Biochemist: The target is a HIT family protein from Pseudomonas aeruginosa, possibly just one domain, and the binder is a 112-residue nanobody.

Target sequence: MIYSDDMANIIADAYPVSPGHLLITPRCHYPTLFDVPAEEQRHLLSLINQAKDLIGRFHCPDGYNVGINNGAAAGQTVPHVHIHVIPRYDGDAEDPRGRVRWVIPDKAKYWP

Starting nanobody: EVQLVESGGGLVQAGGSLRLSCVASGISISNGLLAWYRQPPGNERDWVATIDSGGTSYADSVKGRFTVSRDNAKNTLYLQMNSLEPEDTATYYCWDFGNEIWGQGTLVTVSS

Predicted starting complex, target first:
Amino acid sequence: MIYSDDMANIIADAYPVSPGHLLITPRCHYPTLFDVPAEEQRHLLSLINQAKDLIGRFHCPDGYNVGINNGAAAGQTVPHVHIHVIPRYDGDAEDPRGRVRWVIPDKAKYWP
Amino acid sequence: EVQLVESGGGLVQAGGSLRLSCVASGISISNGLLAWYRQPPGNERDWVATIDSGGTSYADSVKGRFTVSRDNAKNTLYLQMNSLEPEDTATYYCWDFGNEIWGQGTLVTVSS
């Protein structure tokens, strides 16, 4: 637990994809983002900026991927909301293009 | 080389107290984000407490009983554990967010 308030937590990912990988989670149990009341959704999204600032104090990322897996069909393995904030560093991938699109590998490329 | 070394674990009776130490080398803890975690026998590693420049935070199960602190002159993180219960039995680890490193752990056993 790195940050906590009355609605949400920011925690370090137990299996970080990159240095400084953080998760934003609601304190109340909600299976997916779409189950979260609108006010709490806005608060969760506001915490993305706070997560970025926390990461920037201790790491030097060159970019970020932000994502949520909602439902088993989208690869959700824990039935509770997790917003991933994944710092990216120049050279950490051979070709970083299209990242979110790679959820469907055969459809990810839109370039030659 | 960045290193964290925990000490102060041992056997203690329920209701007792114990103070853990985590000595850091190769980094300064004065501006760090540092945490204590614990791993009960046969279970996953659980968050206990966090300290950074903005203050301290605690897991609900330890609030009011445990206090995290640091001594910048000794480059040491502490965990003061009071009113210990058998469910506090675990290996306790310190963790540094900035370097994403763990200590080796120190075992605390609370007997009834």
């Amino acid at each position: 637990m790195i940050y906590s308030d009355d609605m949400a937590n920011i925690i370090a990912d137990a299996y970080p994809v990159s240095p400084g990988h953080l998760l934003i989670t609601p304190r109340c149990h909600y299976p997916t983002l779409f189950d979260v009341p609108a006010e709490e959704q806005r608060h969760l999204l506001s915490l993305i900026n706070q997560a970025k600032d926390l990461i920037g104090r201790f790491h030097c990322p060159d970019g970020y991927n932000v994502g949520i897996n909602n439902g088993a069909a989208a690869g959700q393995t824990v039935p509770h909301v997790h917003i991933h904030v994944i710092p990216r560093y120049d050279g950490d991938a051979e070709d970083p293009r299209g990242r979110v699109r790679w959820v469907i590998p055969d459809k990810a490329k839109y370039w030659p | 080389e960045v290193q964290l070394v925990e000490s102060g674990g041992g056997l203690v009776q329920a209701g007792g107290s114990l103070r853990l130490s985590c000595v850091a080398s190769g980094i300064s803890i004065s501006n760090g984000l540092l945490a204590w975690y614990r791993q009960p026998p046969g279970n996953e590693r659980d968050w206990v407490a966090t300290i950074d420049s903005g203050g301290t935070s605690y897991a609900d199960s330890v609030k009011g009983r445990f206090t995290v602190s640091r001594d910048n002159a000794k480059n040491t993180l502490y965990l003061q554990m009071n009113s210990l219960e058998p469910e506090d039995t675990a290996t306790y680890y310190c963790w540094d967010f900035g370097n994403e490193i763990w200590g080796q752990g120190t075992l605390v056993t609370v007997s009834s």

Which site are we considering?

Structural biologist: It comprises the target's helical Leu54, Ile55, Arg57 and Phe58, strand residues Ile2, Ala12 and Leu22, and loop residues Met1, Pro16, Gly20 and His59. Numbering runs sequentially along each chain, without an antibody scheme. Every structure and binding effect here is predicted, not measured. Each mutant is compared with its parent, the best design so far.

Biochemist: Is Gly98→His, in the nanobody's CDR3, a poorer binder than the parent?

Structural biologist: Yes, it is predicted to be poorer. Neither it nor the starting design docks convincingly, so there are no trustworthy contacts to explain why.

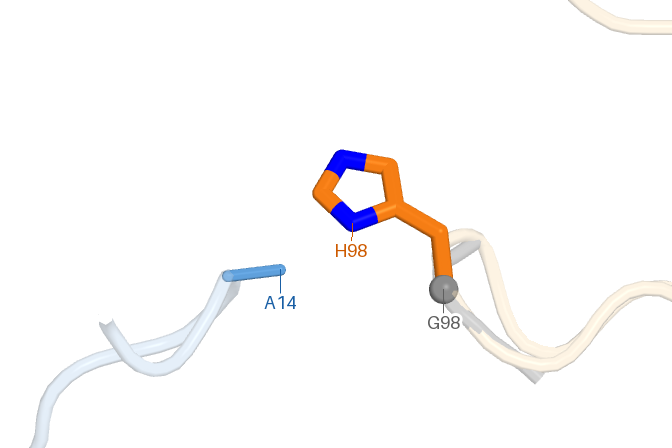
Gly98→His near target Ala14, with the parent overlaid on the mutant's pose; close-ups show old side chains gray, new ones orange and target residues blue. In every panel, a dashed line is a polar contact in that particular model; the text counts only contacts that most of the models share.

Biochemist: Should I worry that Asp52→Ser + Glu100→Leu might wreck binding?

Structural biologist: Binding is predicted to worsen. These edits remove negative charges from CDR2 and CDR3, but the pose stays uncertain and neither can be singled out.

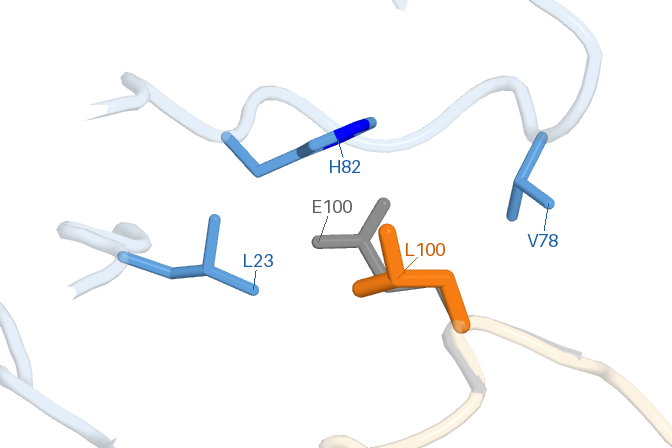
Glu100→Leu with target Leu23, Val78 and His82, the parent overlaid on the mutant's pose.

Biochemist: Would Phe97→Ile help or hurt the interaction?

Structural biologist: Hurt, by prediction. A branched aliphatic group replaces a flat ring in CDR3, again without a reliable placement on the target.

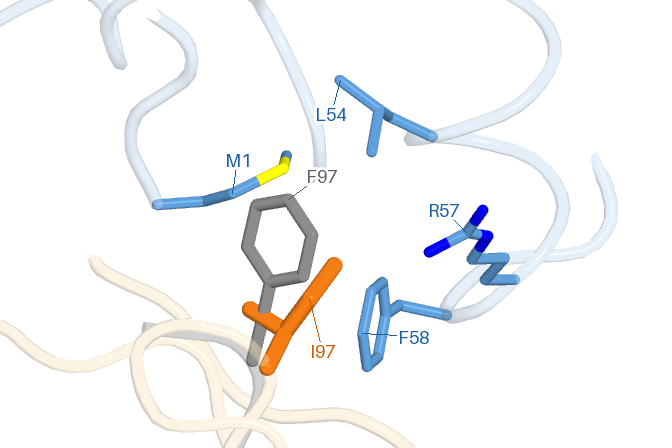
Phe97→Ile with target Met1, Leu54, Arg57 and Phe58, the parent overlaid on the mutant's pose.

Biochemist: Should Phe97→Thr be considered a gain-of-binding mutant?

Structural biologist: No, it loses predicted binding. A small, polar side chain doesn't settle the pose either, so we keep the starting design.

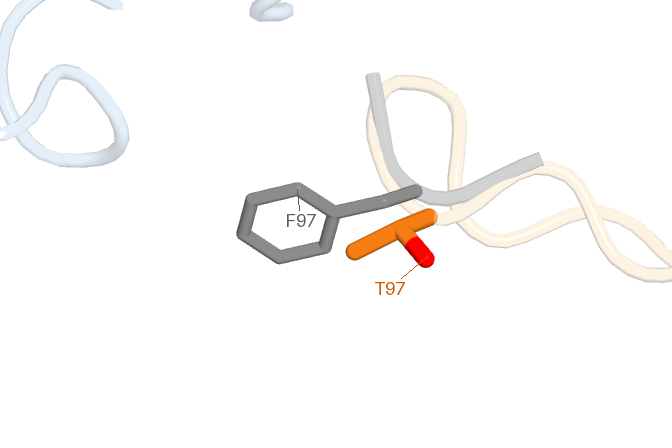
Phe97→Thr, the parent overlaid on the mutant's pose, with no target residue close enough to draw.

Biochemist: Does Phe97→Tyr improve binding, or is it a liability?

Structural biologist: It improves predicted binding and becomes the parent. Where phenylalanine gave no dependable pose, Tyr97 nestles against the target's Ile2, Gly20, Leu22, Phe58 and His59, and hydrogen-bonds to the Gly20 backbone. The ring suits that largely nonpolar patch, and the added hydroxyl plausibly helps fix its position.

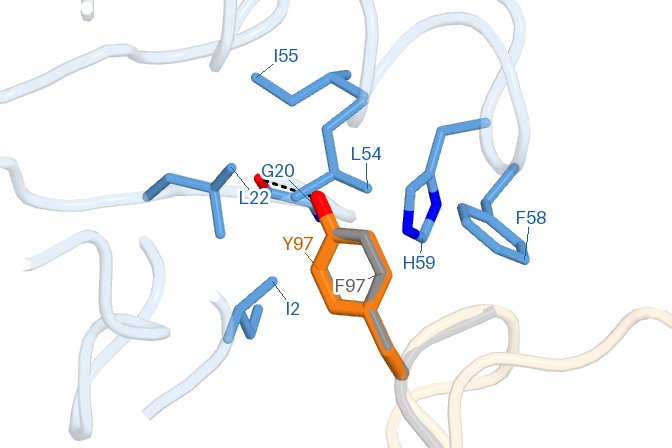
Phe97→Tyr among target Ile2, Gly20, Leu22, Phe58 and His59.

Biochemist: Does Tyr97→Met make a poorer binder than this parent?

Structural biologist: Yes, a far poorer one in the prediction, with no credible pose. Methionine is hydrophobic but flexible, and offers neither the broad ring nor the hydroxyl. Greasiness alone appears insufficient here.

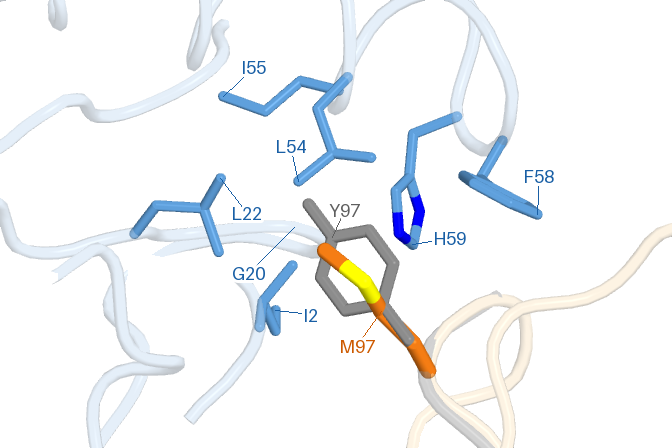
Tyr97→Met overlaid on the parent's pose, with target Ile2, Gly20, Leu22 and Phe58.

Biochemist: I'm worried Tyr97→Trp might disrupt binding. Should I be?

Structural biologist: No, it seems to leave predicted binding about the same. Tryptophan still covers the target's Ile2, Gly20, Leu22 and Phe58, and reaches Leu54 and Ile55, but gives up His59 and the Gly20 hydrogen bond. The nanobody's Trp47 and Glu100 also lose their hydrogen bonds to the backbones of target Met1 and Gly20, respectively. Wider nonpolar packing may offset those losses. Tyrosine stays.

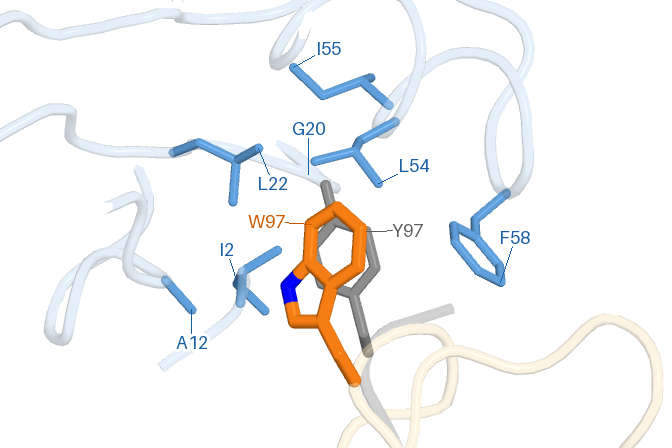
Tyr97→Trp with target Ile2, Gly20, Leu22, Leu54, Ile55 and Phe58.

Biochemist: Would Thr50→Gly, in CDR2, help or hurt?

Structural biologist: It is predicted to hurt badly. Thr50 hydrogen-bonds to the backbone of the target's Met1, and with glycine the docking becomes unreliable. Losing that bond could be responsible, as could a more flexible nanobody backbone.

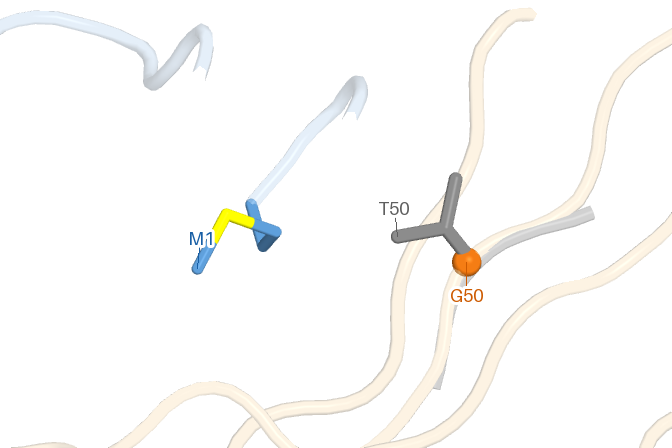
Thr50→Gly overlaid on the parent's pose, beside target Met1.

Biochemist: Does Gly32→Val + Leu33→His count as a gain of binding?

Structural biologist: No, predicted binding falls sharply and the pose becomes uncertain. In the parent's CDR1, Gly32 grazes the target's Phe58, while Leu33 rests on Ile2 and Phe58. Valine may crowd the loop, or histidine may be too polar for those neighbors; the pair can't tell us which.

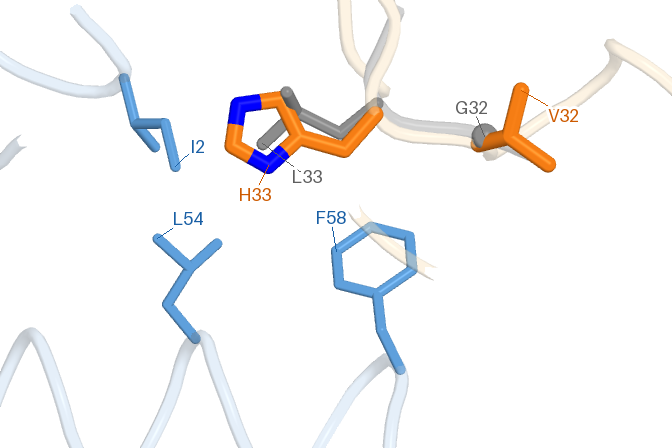
Gly32→Val + Leu33→His overlaid on the parent's pose, with target Ile2, Leu54 and Phe58.

Biochemist: Is Asn31→His an improvement or a liability?

Structural biologist: Neither; it's roughly neutral in the prediction. Both residues only brush the target's Phe58, so this CDR1 side chain probably contributes little. We retain asparagine.

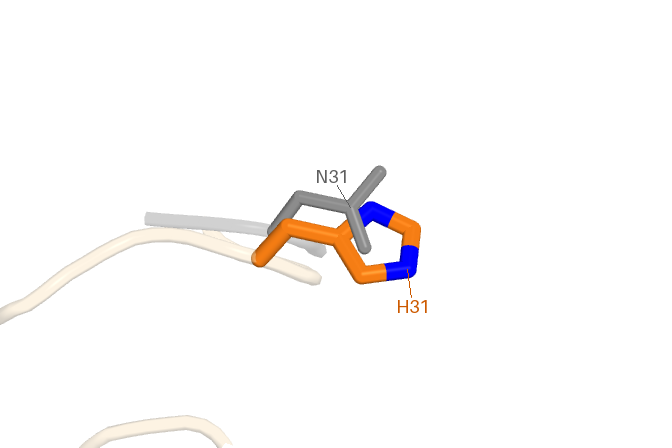
Asn31→His, with no target residue close enough to draw.

Biochemist: Is Asp52→Arg a poorer binder than the parent?

Structural biologist: Yes, it is expected to be much poorer, and it has no well-defined pose. Asp52 makes only slight contact with the target's Arg57, but their charges are complementary. A long, positive side chain there could bring both repulsion and crowding.

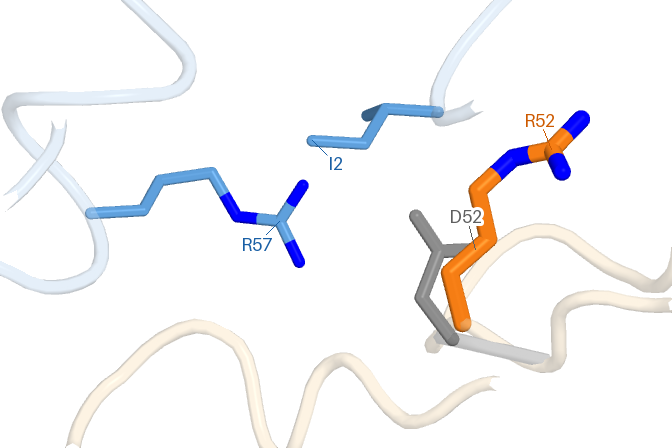
Asp52→Arg overlaid on the parent's pose, with target Ile2 and Arg57.

Biochemist: Should I worry about what Tyr97→His does to binding?

Structural biologist: Yes, binding is predicted to worsen greatly, with no secure placement left. Histidine is aromatic and can hydrogen-bond, but it is smaller and more polar than tyrosine or tryptophan. It probably covers the patch around the target's Leu22 and Phe58 poorly.

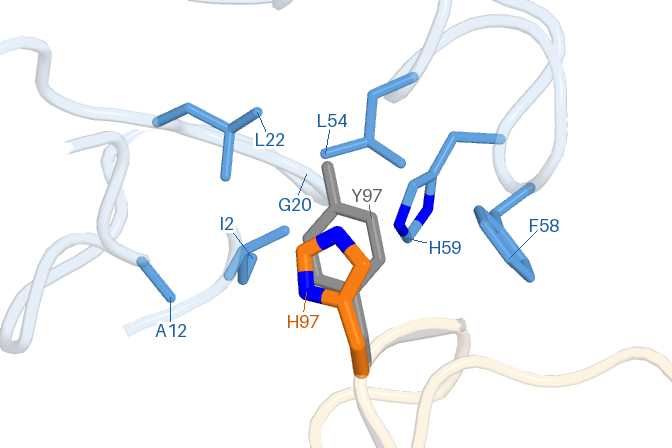
Tyr97→His overlaid on the parent's pose, with target Ile2, Gly20, Leu22 and Phe58.

Biochemist: Would Ser53→Arg + Gly98→Ala help or hurt?

Structural biologist: Help, according to the prediction, and this becomes the parent. Gly98 only skims the target's Phe58 and His59, whereas alanine's methyl sits against Phe58. In CDR2, Ser53's hydrogen bond to the target's Arg57 gives way to Arg53 lying against that residue. Their like charges are close, but arginines can stack, and neighboring Asp52 may soften the repulsion.

Elsewhere, the nanobody's Glu100 gains packing on target Pro16, while Trp47 loses its hydrogen bond to Met1 and Tyr97 leaves His59. Neither edit can take the credit alone.

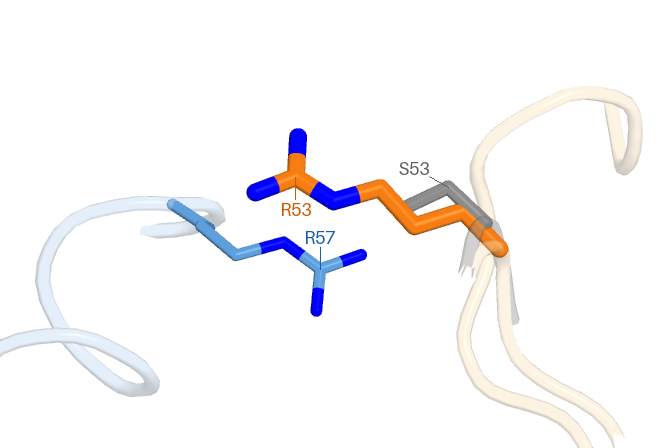
Ser53→Arg beside target Arg57.

Biochemist: Should Tyr97→His + Ala98→Asn be considered a gain-of-binding mutant?

Structural biologist: No, it loses a great deal of predicted binding and no longer docks convincingly. Tyrosine's packing and Gly20 hydrogen bond are given up, and a polar amide replaces the methyl against the target's Phe58. His97 was already damaging alone, so we can't judge Asn98 separately.

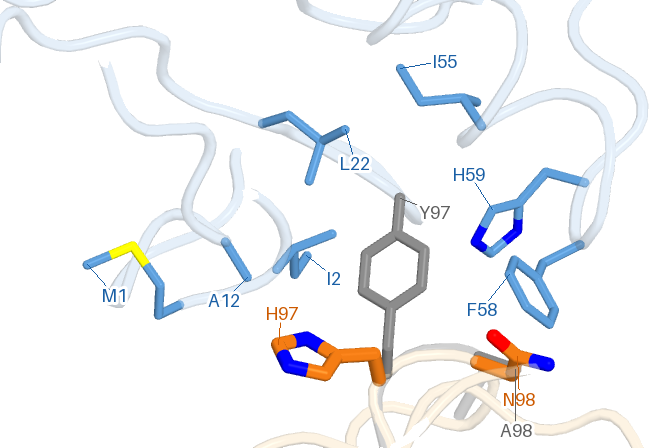
Tyr97→His + Ala98→Asn overlaid on the parent's pose, with target Ile2, Leu22, Phe58 and His59.

Biochemist: Does Gly32→Met + Asp52→Gly improve binding, or is it a liability?

Structural biologist: It's a major predicted liability, leaving the pose in doubt. In this parent, Asp52 forms a salt bridge with the target's Arg57, which glycine cannot make. Methionine also adds bulk where Gly32 just reaches the target's Phe58. Either edit, or both, could be responsible.

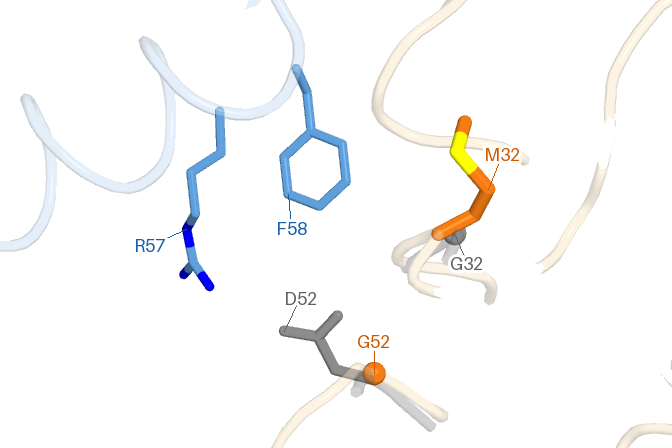
Gly32→Met + Asp52→Gly with target Arg57 and Phe58.

Biochemist: Is Glu100→Asn a poorer binder than the parent?

Structural biologist: No, it is predicted to bind better, and we carry it forward. Glu100 leans on the target's Pro16 and hydrogen-bonds to the Gly20 backbone, while Asn100 keeps only a glancing contact with Pro16. Those contacts don't explain the gain. A neutral amide might cost less to strip of water than a carboxylate, but that is conjecture.

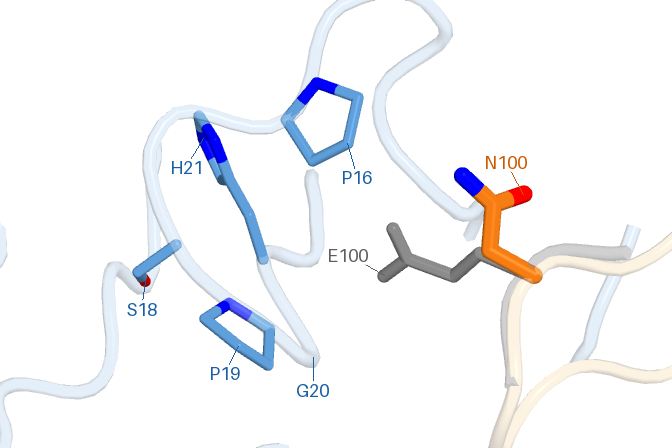
Glu100→Asn beside target Pro16, Ser18, Pro19, Gly20 and His21.

Biochemist: Which design is best overall?

Structural biologist: The one carrying Ser53→Arg + Phe97→Tyr + Gly98→Ala + Glu100→Asn. Its predicted binding is far better than the starting design's, although confidence in the interface is only moderate.

Final nanobody: EVQLVESGGGLVQAGGSLRLSCVASGISISNGLLAWYRQPPGNERDWVATIDRGGTSYADSVKGRFTVSRDNAKNTLYLQMNSLEPEDTATYYCWDYANNIWGQGTLVTVSS

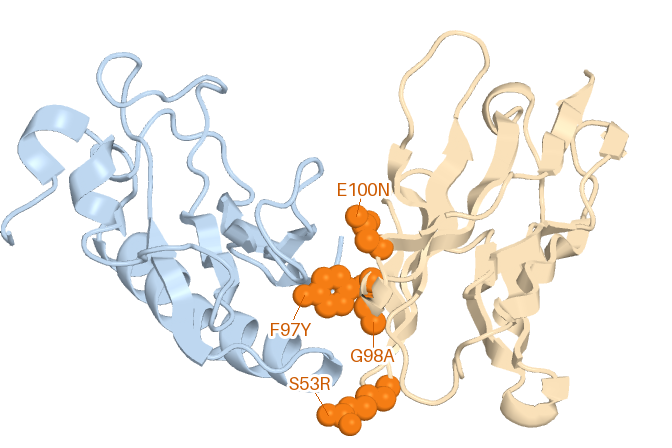
The whole final complex, target pale blue and nanobody pale orange, with side chains that differ from the start as orange spheres.

Biochemist: So what does this target want from a binder?

Structural biologist: The predictions favor covering its nonpolar patch around Ile2, Leu22 and Phe58. Nanobody position 97 is central and prefers a large aromatic side chain with a polar group: tyrosine, which bonds to the Gly20 backbone, or tryptophan, which packs more widely. Hydrophobic Leu33 adds cover on target Ile2, Leu54 and Phe58, small Ala98 meets Phe58, and Trp95 meets Ala12.

Polar contacts surround that core. The nanobody's Thr50 and framework Tyr37 hydrogen-bond to the backbone of target Met1, with Trp47 packed against that residue. Target Arg57 pairs with acidic Asp52, bonds to the Asn31 backbone and accommodates Arg53, an edit favored only in combination with Ala98. At position 100, neutral asparagine is preferred to glutamate.

The predictions argue against aliphatic, small or histidine side chains at 97, glycine at 50 and a positive charge at 52. Bulk at 32 and histidine at 33 also look risky, though that evidence comes only from paired edits.